# Side-chain swaps in a minibinder against a MarR-type protein

A binder for this bacterial HTH marR-type domain-containing protein faced a mixed surface. The site, built mostly from helices, presented aliphatic and aromatic side chains alongside amides and charged groups. Covering a nonpolar group is generally favorable, but burying a polar one carries a cost unless a new partner replaces the water it loses.

Target sequence: MDFIKGIELPYKILRAYGQICKGICKKTQIPQTAFDILMFLANNPNLNTARDIVQIRGIKANLVSINVDRLVNEGLLERRPAPGDRRKTILVCTEKAAPFIEQGHIIQSQFLEQLFQGIDAAQYQNFLGTLDRIDQNTTNMMKGKM

Starting sequence of the 67-residue minibinder: MSLFGPEDRLFRRMEREYPDTPAFRVWKRLADLFSDFPPPLREYIARFLKPIFEPYAREVIRRERRR

The predicted pose of the binder on its target:
Amino acid sequence: MDFIKGIELPYKILRAYGQICKGICKKTQIPQTAFDILMFLANNPNLNTARDIVQIRGIKANLVSINVDRLVNEGLLERRPAPGDRRKTILVCTEKAAPFIEQGHIIQSQFLEQLFQGIDAAQYQNFLGTLDRIDQNTTNMMKGKM
Amino acid sequence: MSLFGPEDRLFRRMEREYPDTPAFRVWKRLADLFSDFPPPLREYIARFLKPIFEPYAREVIRRERRR
Repeated sequence: MDFIKGIELPYKILRAYGQICKGICKKTQIPQTAFDILMFLANNPNLNTARDIVQIRGIKANLVSINVDRLVNEGLLERRPAPGDRRKTILVCTEKAAPFIEQGHIIQSQFLEQLFQGIDAAQYQNFLGTLDRIDQNTTNMMKGKM
Repeated sequence: MSLFGPEDRLFRRMEREYPDTPAFRVWKRLADLFSDFPPPLREYIARFLKPIFEPYAREVIRRERRR
């Protein structure tokens, strides 16, 4: 496996997603980070605190704070006390957020469709078989010293 | 539910033992990004990306053991 491609491909995928999101972020005038937080909360209903966003989504705490405040001020999120733990604040997507989230799902589906465009089932199976063979050969190389 | 679940022993080993390698850091960023996607779409992308990650991760571990 080419180690350069193992690093460059993830970076290219990250950048491509940022580019496809530019349209909705410009049209709605919400920052990319705010859009990311909104989609994270929408698609992970059991991960609904600022701490979850920092720890699991990996966005720096100061950026989470700024963007959550923006989303609350725009009526897209609400802060509520957690049921059963009043010290805990949860973040809830509002009804106003629903068309943003729906558009986000369409963009995420389009992104994946474009990412895998032109790859048919035979190509996919050949790719998996090639990687499996390389993995097996690597394992056998380590065992061969026995 | 990230791209690499808690049961993904190879990813979790890389996270625990080699968290600061440039390659692990970029793969973690990618996995974190896909947490923003609905679970069916995460599962779809995982079928393509895990086979790319796994041989690379095993080679990193192999090289680190030889030092």

All structures and binding effects described here were predicted by computation, and none was measured. Each variant was compared with the parent sequence, meaning the best design up to that point, and every swap was made in the binder.

## R29->W + F37->H

After R29->W + F37->H, the binder was predicted to hold the target far more loosely than the parent sequence did. Binder R29, in helix 2, had rested on target L14, while F37, in the following loop, had nestled among target Y17, Q108, F111 and L112. The variant could not be placed reliably on the target. Polar histidine may have suited that largely hydrophobic pocket poorly, although the bulky tryptophan could also have been responsible.

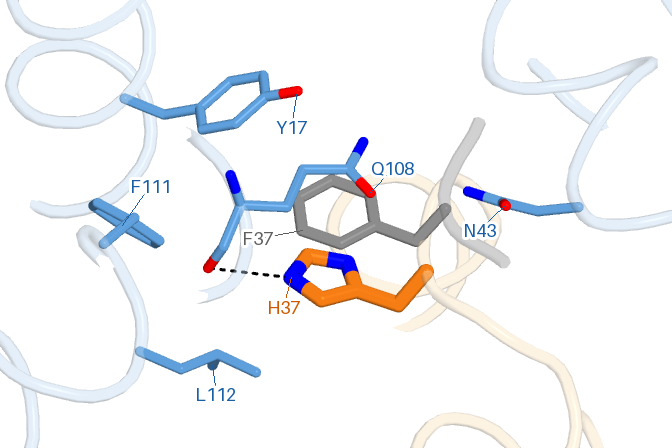
F37->H near target Y17, Q108, F111 and L112, with the old side chain in gray, the new one in orange and target residues in blue. These views use one predicted model apiece and draw its polar contacts as dashes; only those that persist from model to model count as bonds in the text.

## V26->A + L30->V

For predicted binding, V26->A + L30->V was neutral, and the parent sequence stayed. In binder helix 2, A26 still met target P10 and Y11, while V30 kept target P10 and L14 but no longer reached I13. New contacts elsewhere, including a hydrogen bond from binder Y56 to the backbone of target G6, may have compensated for the smaller side chains.

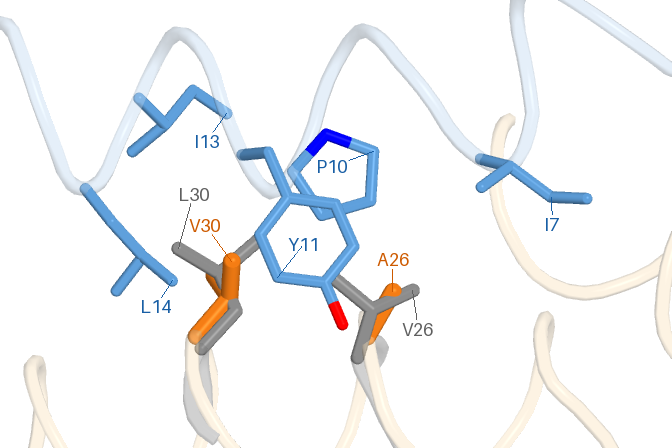
V26->A + L30->V beside target P10, Y11, I13 and L14.

## R29->M + R63->W

The R29->M + R63->W variant roughly kept its predicted affinity and was not adopted. Methionine lay against target L14 as arginine had, whereas W63, in binder helix 3, gave up the arginine's contact with target F3 and found no steady replacement. Either that contact mattered little or the swaps offset each other.

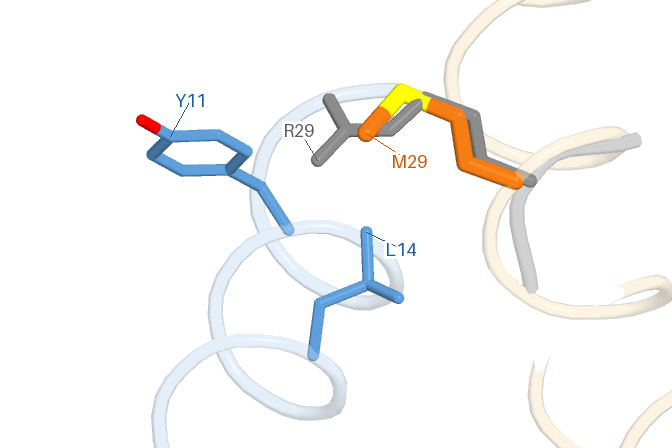
R29->M beside target Y11 and L14.

## V26->L + D36->L

Modelled binding after V26->L + D36->L was greatly reduced, and no dependable complex emerged. Binder V26 had touched target P10 and Y11. Binder D36, at the end of helix 2, had formed a salt bridge with target R57 and backbone hydrogen bonds to target N43 and Q108, while lying near the target's own D36. Leucine would relieve that like-charge repulsion but forfeit the salt bridge, plausibly a poor trade, though neither swap was tested alone.

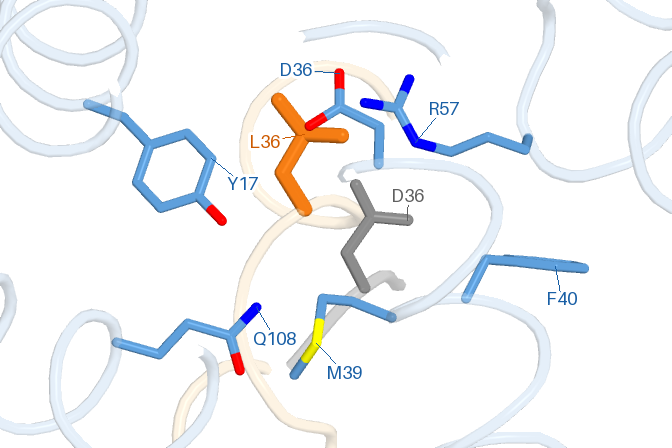
D36->L, overlaid on the parent's pose, among target D36, M39, F40, R57 and Q108.

## L30->F

L30->F gave what was expected to be a much worse binder. The leucine had fitted against target P10, I13 and L14, and with phenylalanine the model found no convincing arrangement. Since both residues are hydrophobic, the likely problem was shape: a broad, rigid ring may not fit where two helices approach closely.

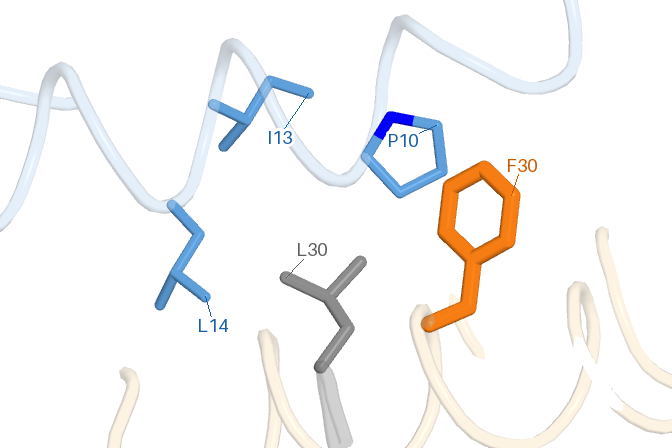
L30->F facing target P10, I13 and L14.

## V26->A + Y44->E

After V26->A + Y44->E, the binder was predicted to grip the target more tightly, and this variant became the parent sequence. Binder A26 preserved the contacts with target P10 and Y11. In helix 3, Y44 had leaned on target F116, whereas E44 only grazed target L112. Binder F34 also lost its packing against target I13, and binder R47 against target Y124. These contacts did not explain the gain, and neither swap could be credited alone.

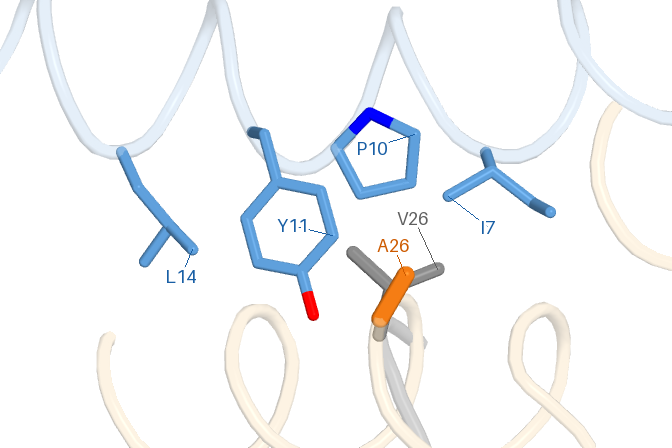
V26->A near target I7, P10, Y11 and L14.

## R42->H

For computed binding, R42->H was strongly detrimental. From binder helix 3, the arginine had donated hydrogen bonds to the backbone of target N43 and to target N44. Histidine is shorter and mostly uncharged, so it probably could not reproduce them, and the binder's position became uncertain.

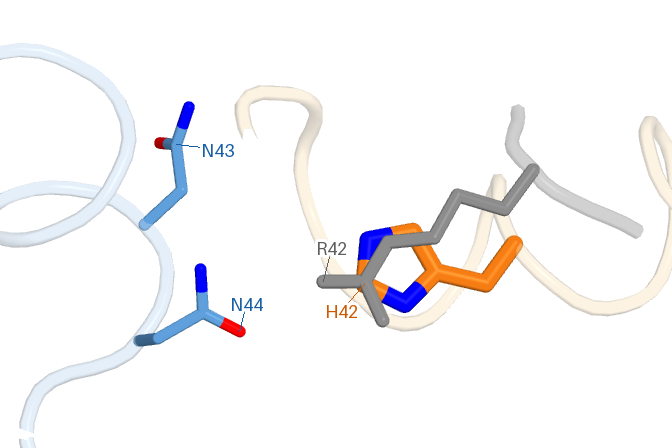
R42->H beside target N43 and N44.

## D36->F

The D36->F variant lost much of its predicted affinity and had no well-defined binding mode. This swap isolated binder position 36, replacing the carboxylate paired with target R57 by a large nonpolar ring. Together with the earlier leucine variant, it suggested that this polar spot preferred a small, charged residue despite the nearby target D36.

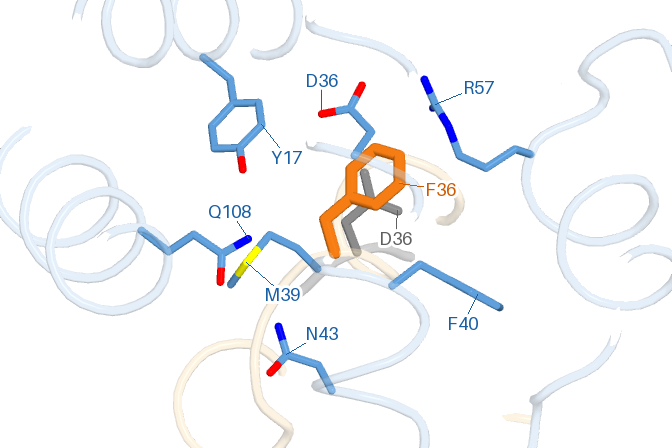
D36->F among target D36, F40, N43, R57 and Q108.

## R29->M

Predicted binding after R29->M was reduced. In this parent, binder R29 lay against target Y11. Methionine kept that contact and added target L14, so packing did not account for the loss. The same swap had been part of a neutral pair, but with a different parent and a second change that could have masked its cost.

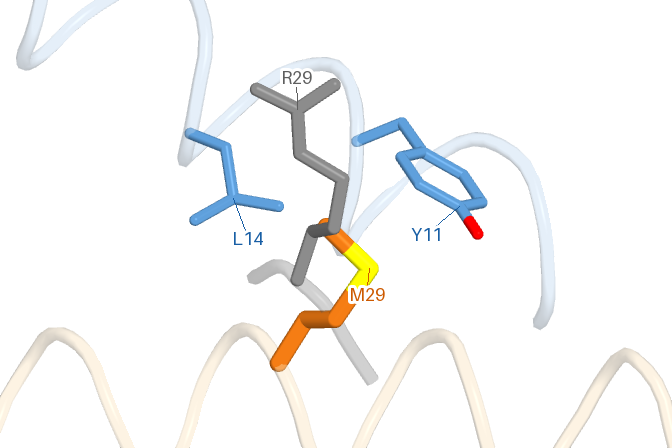
R29->M with target Y11 and L14.

## F37->W + Y56->W

F37->W + Y56->W yielded a far poorer binder in the calculation, with no trustworthy placement. Binder F37 had contacted target Y17, Q108 and F111, and Y56, in helix 3, had covered target M1 and G6. Both swaps kept aromatic character while adding bulk, which pointed to crowding at one or both sites.

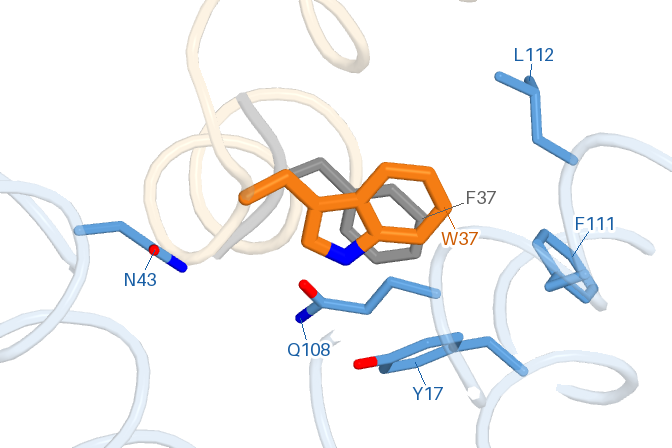
F37->W near target Y17, Q108, F111 and L112.

## F37->Y + F48->H

After F37->Y + F48->H, the modelled hold on the target was far looser, and the geometry of the complex was unresolved. Tyrosine added a hydroxyl to the ring that had met target Y17, Q108 and F111. Histidine replaced a helix 3 ring that had lain against target F116, I119 and Y124. Either swap may have incurred the cost of burying a polar group.

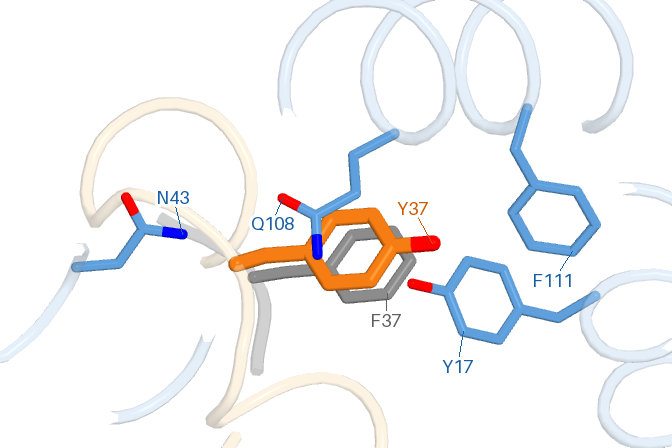
F37->Y near target Y17, N43, Q108 and F111.

## F37->V + F48->L

For predicted binding, F37->V + F48->L was severely detrimental, leaving no credible docking. The same binder positions stayed hydrophobic this time but lost their rings. Smaller aliphatic groups presumably left space unfilled near target Y17 and F111, near target F116 and Y124, or in both places.

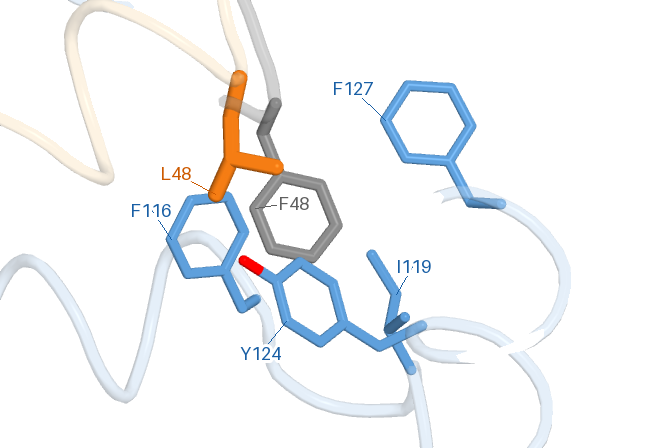
F48->L, overlaid on the parent's pose, beside target F116, I119, Y124 and F127.

## I45->A

The I45->A variant gained a great deal of predicted affinity and became the parent sequence. Alanine, in binder helix 3, touched target L112 just as isoleucine had. Around it, binder F34 shifted from target F111 to L112, binder L41 reached target S109, and binder L49 reached target F116, while binder P55 left target M1. The smaller residue may have let its neighbors settle against the target, and alanine also favors a helix more than β-branched isoleucine does.

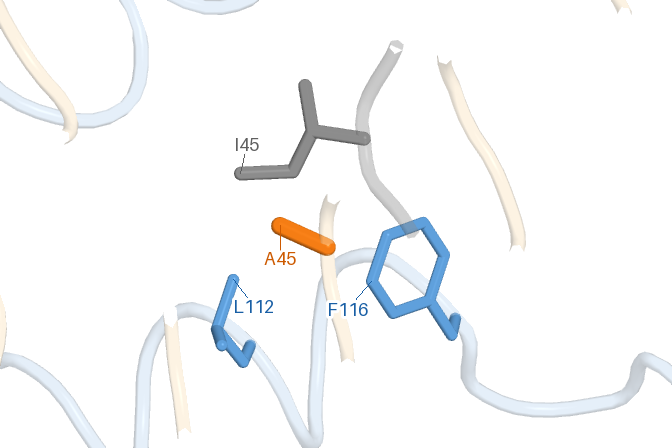
I45->A beside target L112 and F116.

## D32->T + F37->Y

Computed binding after D32->T + F37->Y was sharply reduced, and the binder could not be positioned with confidence. D32, in binder helix 2, had lain against target R57 and made a backbone hydrogen bond to it, while F37 had occupied the pocket lined by target Y17, Q108, F111 and L112. Its recurrence in a poor variant cast suspicion on F37->Y, but removing a negative charge near target R57 could also have contributed.

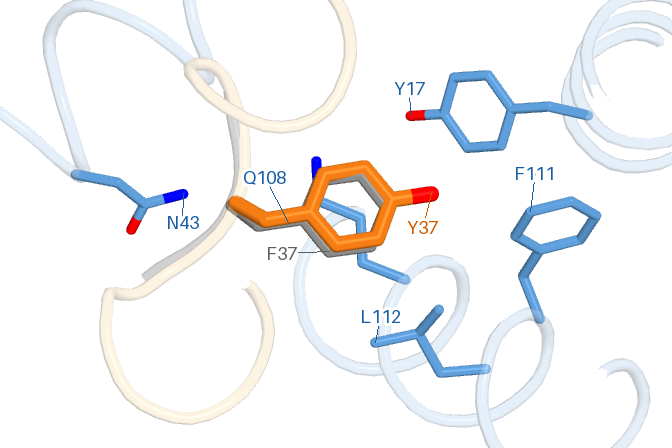
F37->Y among target Y17, Q108, F111 and L112.

## L30->F + F48->V

L30->F + F48->V was predicted to make a much weaker binder, with no settled orientation. Binder L30 had faced target P10, I13 and L14, and binder F48 had faced target F116, I119 and Y124. Because L30->F alone had been very damaging in an earlier parent, this result revealed little about valine at position 48.

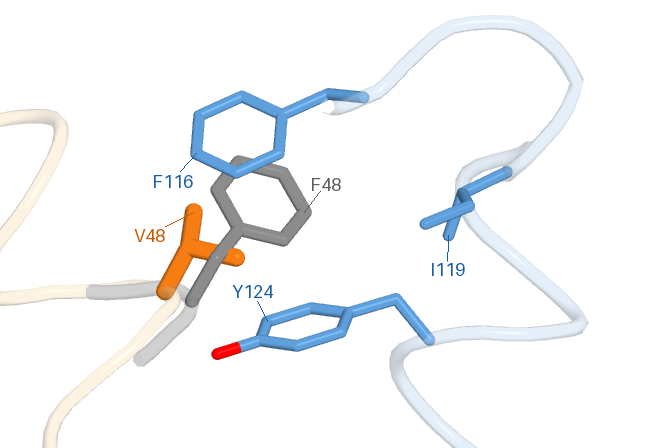
F48->V near target F116, I119 and Y124.

## P22->I + A23->L

After P22->I + A23->L, the binder was expected to hold the target more tightly, and both swaps were carried forward. The original helix 2 residues had only brushed target I7. Now I22 packed against it, L23 covered target G6 and I7, and binder E59 gained contact with target M1. The larger aliphatic groups probably buried nonpolar surface that had been left open.

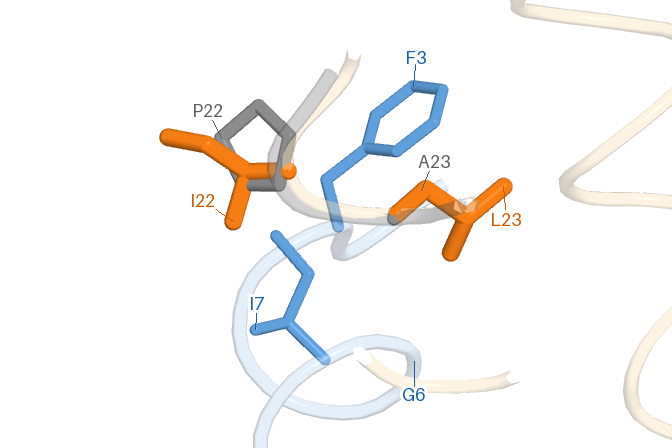
P22->I + A23->L beside target F3, G6 and I7.

## I22->P + L23->I

For modelled binding, I22->P + L23->I was neutral, so the parent sequence was retained. The restored proline contacted target I7, and binder I23 reached target F3 as well as G6 and I7. Since proline returned without evident cost, the larger residue at position 23 seemed the likelier source of the preceding gain.

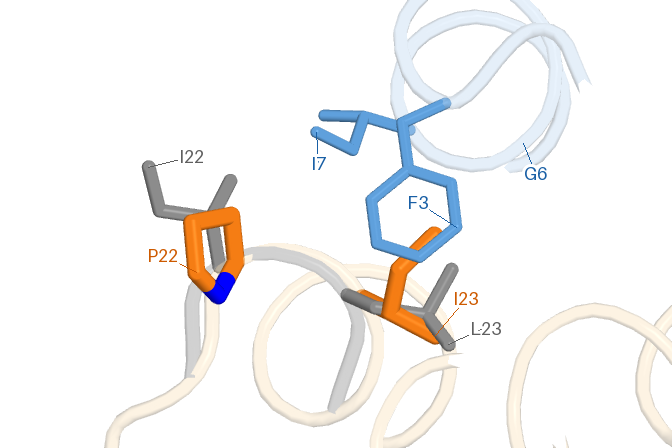
I22->P + L23->I with target F3, G6 and I7.

## F48->R + I52->L

The F48->R + I52->L variant lost predicted affinity. Binder R48 kept the contact with target F116 and the backbone hydrogen bond to target Y124, but lacked the ring's packing against target I119, A121 and Y124. Further along helix 3, I52 had rested on target L9, whereas L52 merely skimmed target L9, Y124, F127 and L128. Poorer hydrophobic packing apparently outweighed a new salt bridge between binder R62 and target D135.

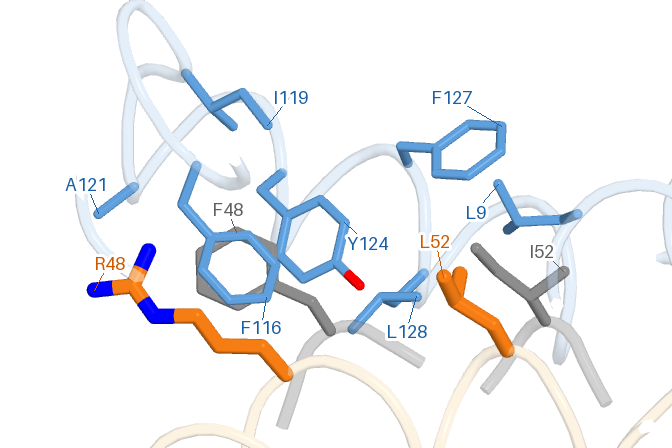
F48->R + I52->L among target L9, F116, I119, Y124 and L128.

## What the target wants from a binder

The best design carried P22->I + A23->L + V26->A + Y44->E + I45->A. It was predicted to bind far better than the starting sequence, and its interface was modelled with confidence.

Final sequence: MSLFGPEDRLFRRMEREYPDTILFRAWKRLADLFSDFPPPLREEAARFLKPIFEPYAREVIRRERRR

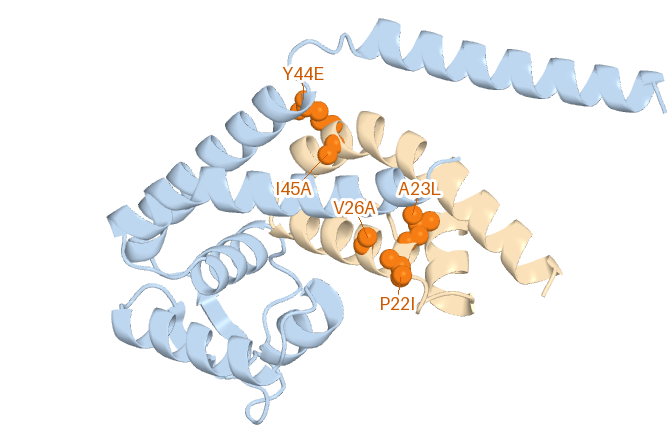
The final complex, with the target in pale blue, the binder in pale orange and the side chains that differ from the start as orange spheres.

The predictions favored closely fitted hydrophobic faces on two binder helices. On helix 2, this meant leucine or isoleucine at position 23 against target G6 and I7, and leucine at 30 against target P10 and I13. On helix 3, it meant a small alanine at 45 beside target L112. Phenylalanine appeared best at loop position 37, near target Y17 and F111, and at 48, near target F116 and Y124, although these positions were changed only in paired swaps. Binder A26 and E44 were likewise favored only as a pair.

The polar part of the site called for binder D36 opposite target R57, and binder R42 reaching target N43 and N44. The clearest things to avoid were phenylalanine at binder position 30 or 36, histidine at 42 and, less severely, methionine at 29. Overall, the predictions rewarded keeping these polar partners while matching each nonpolar side chain to the space available.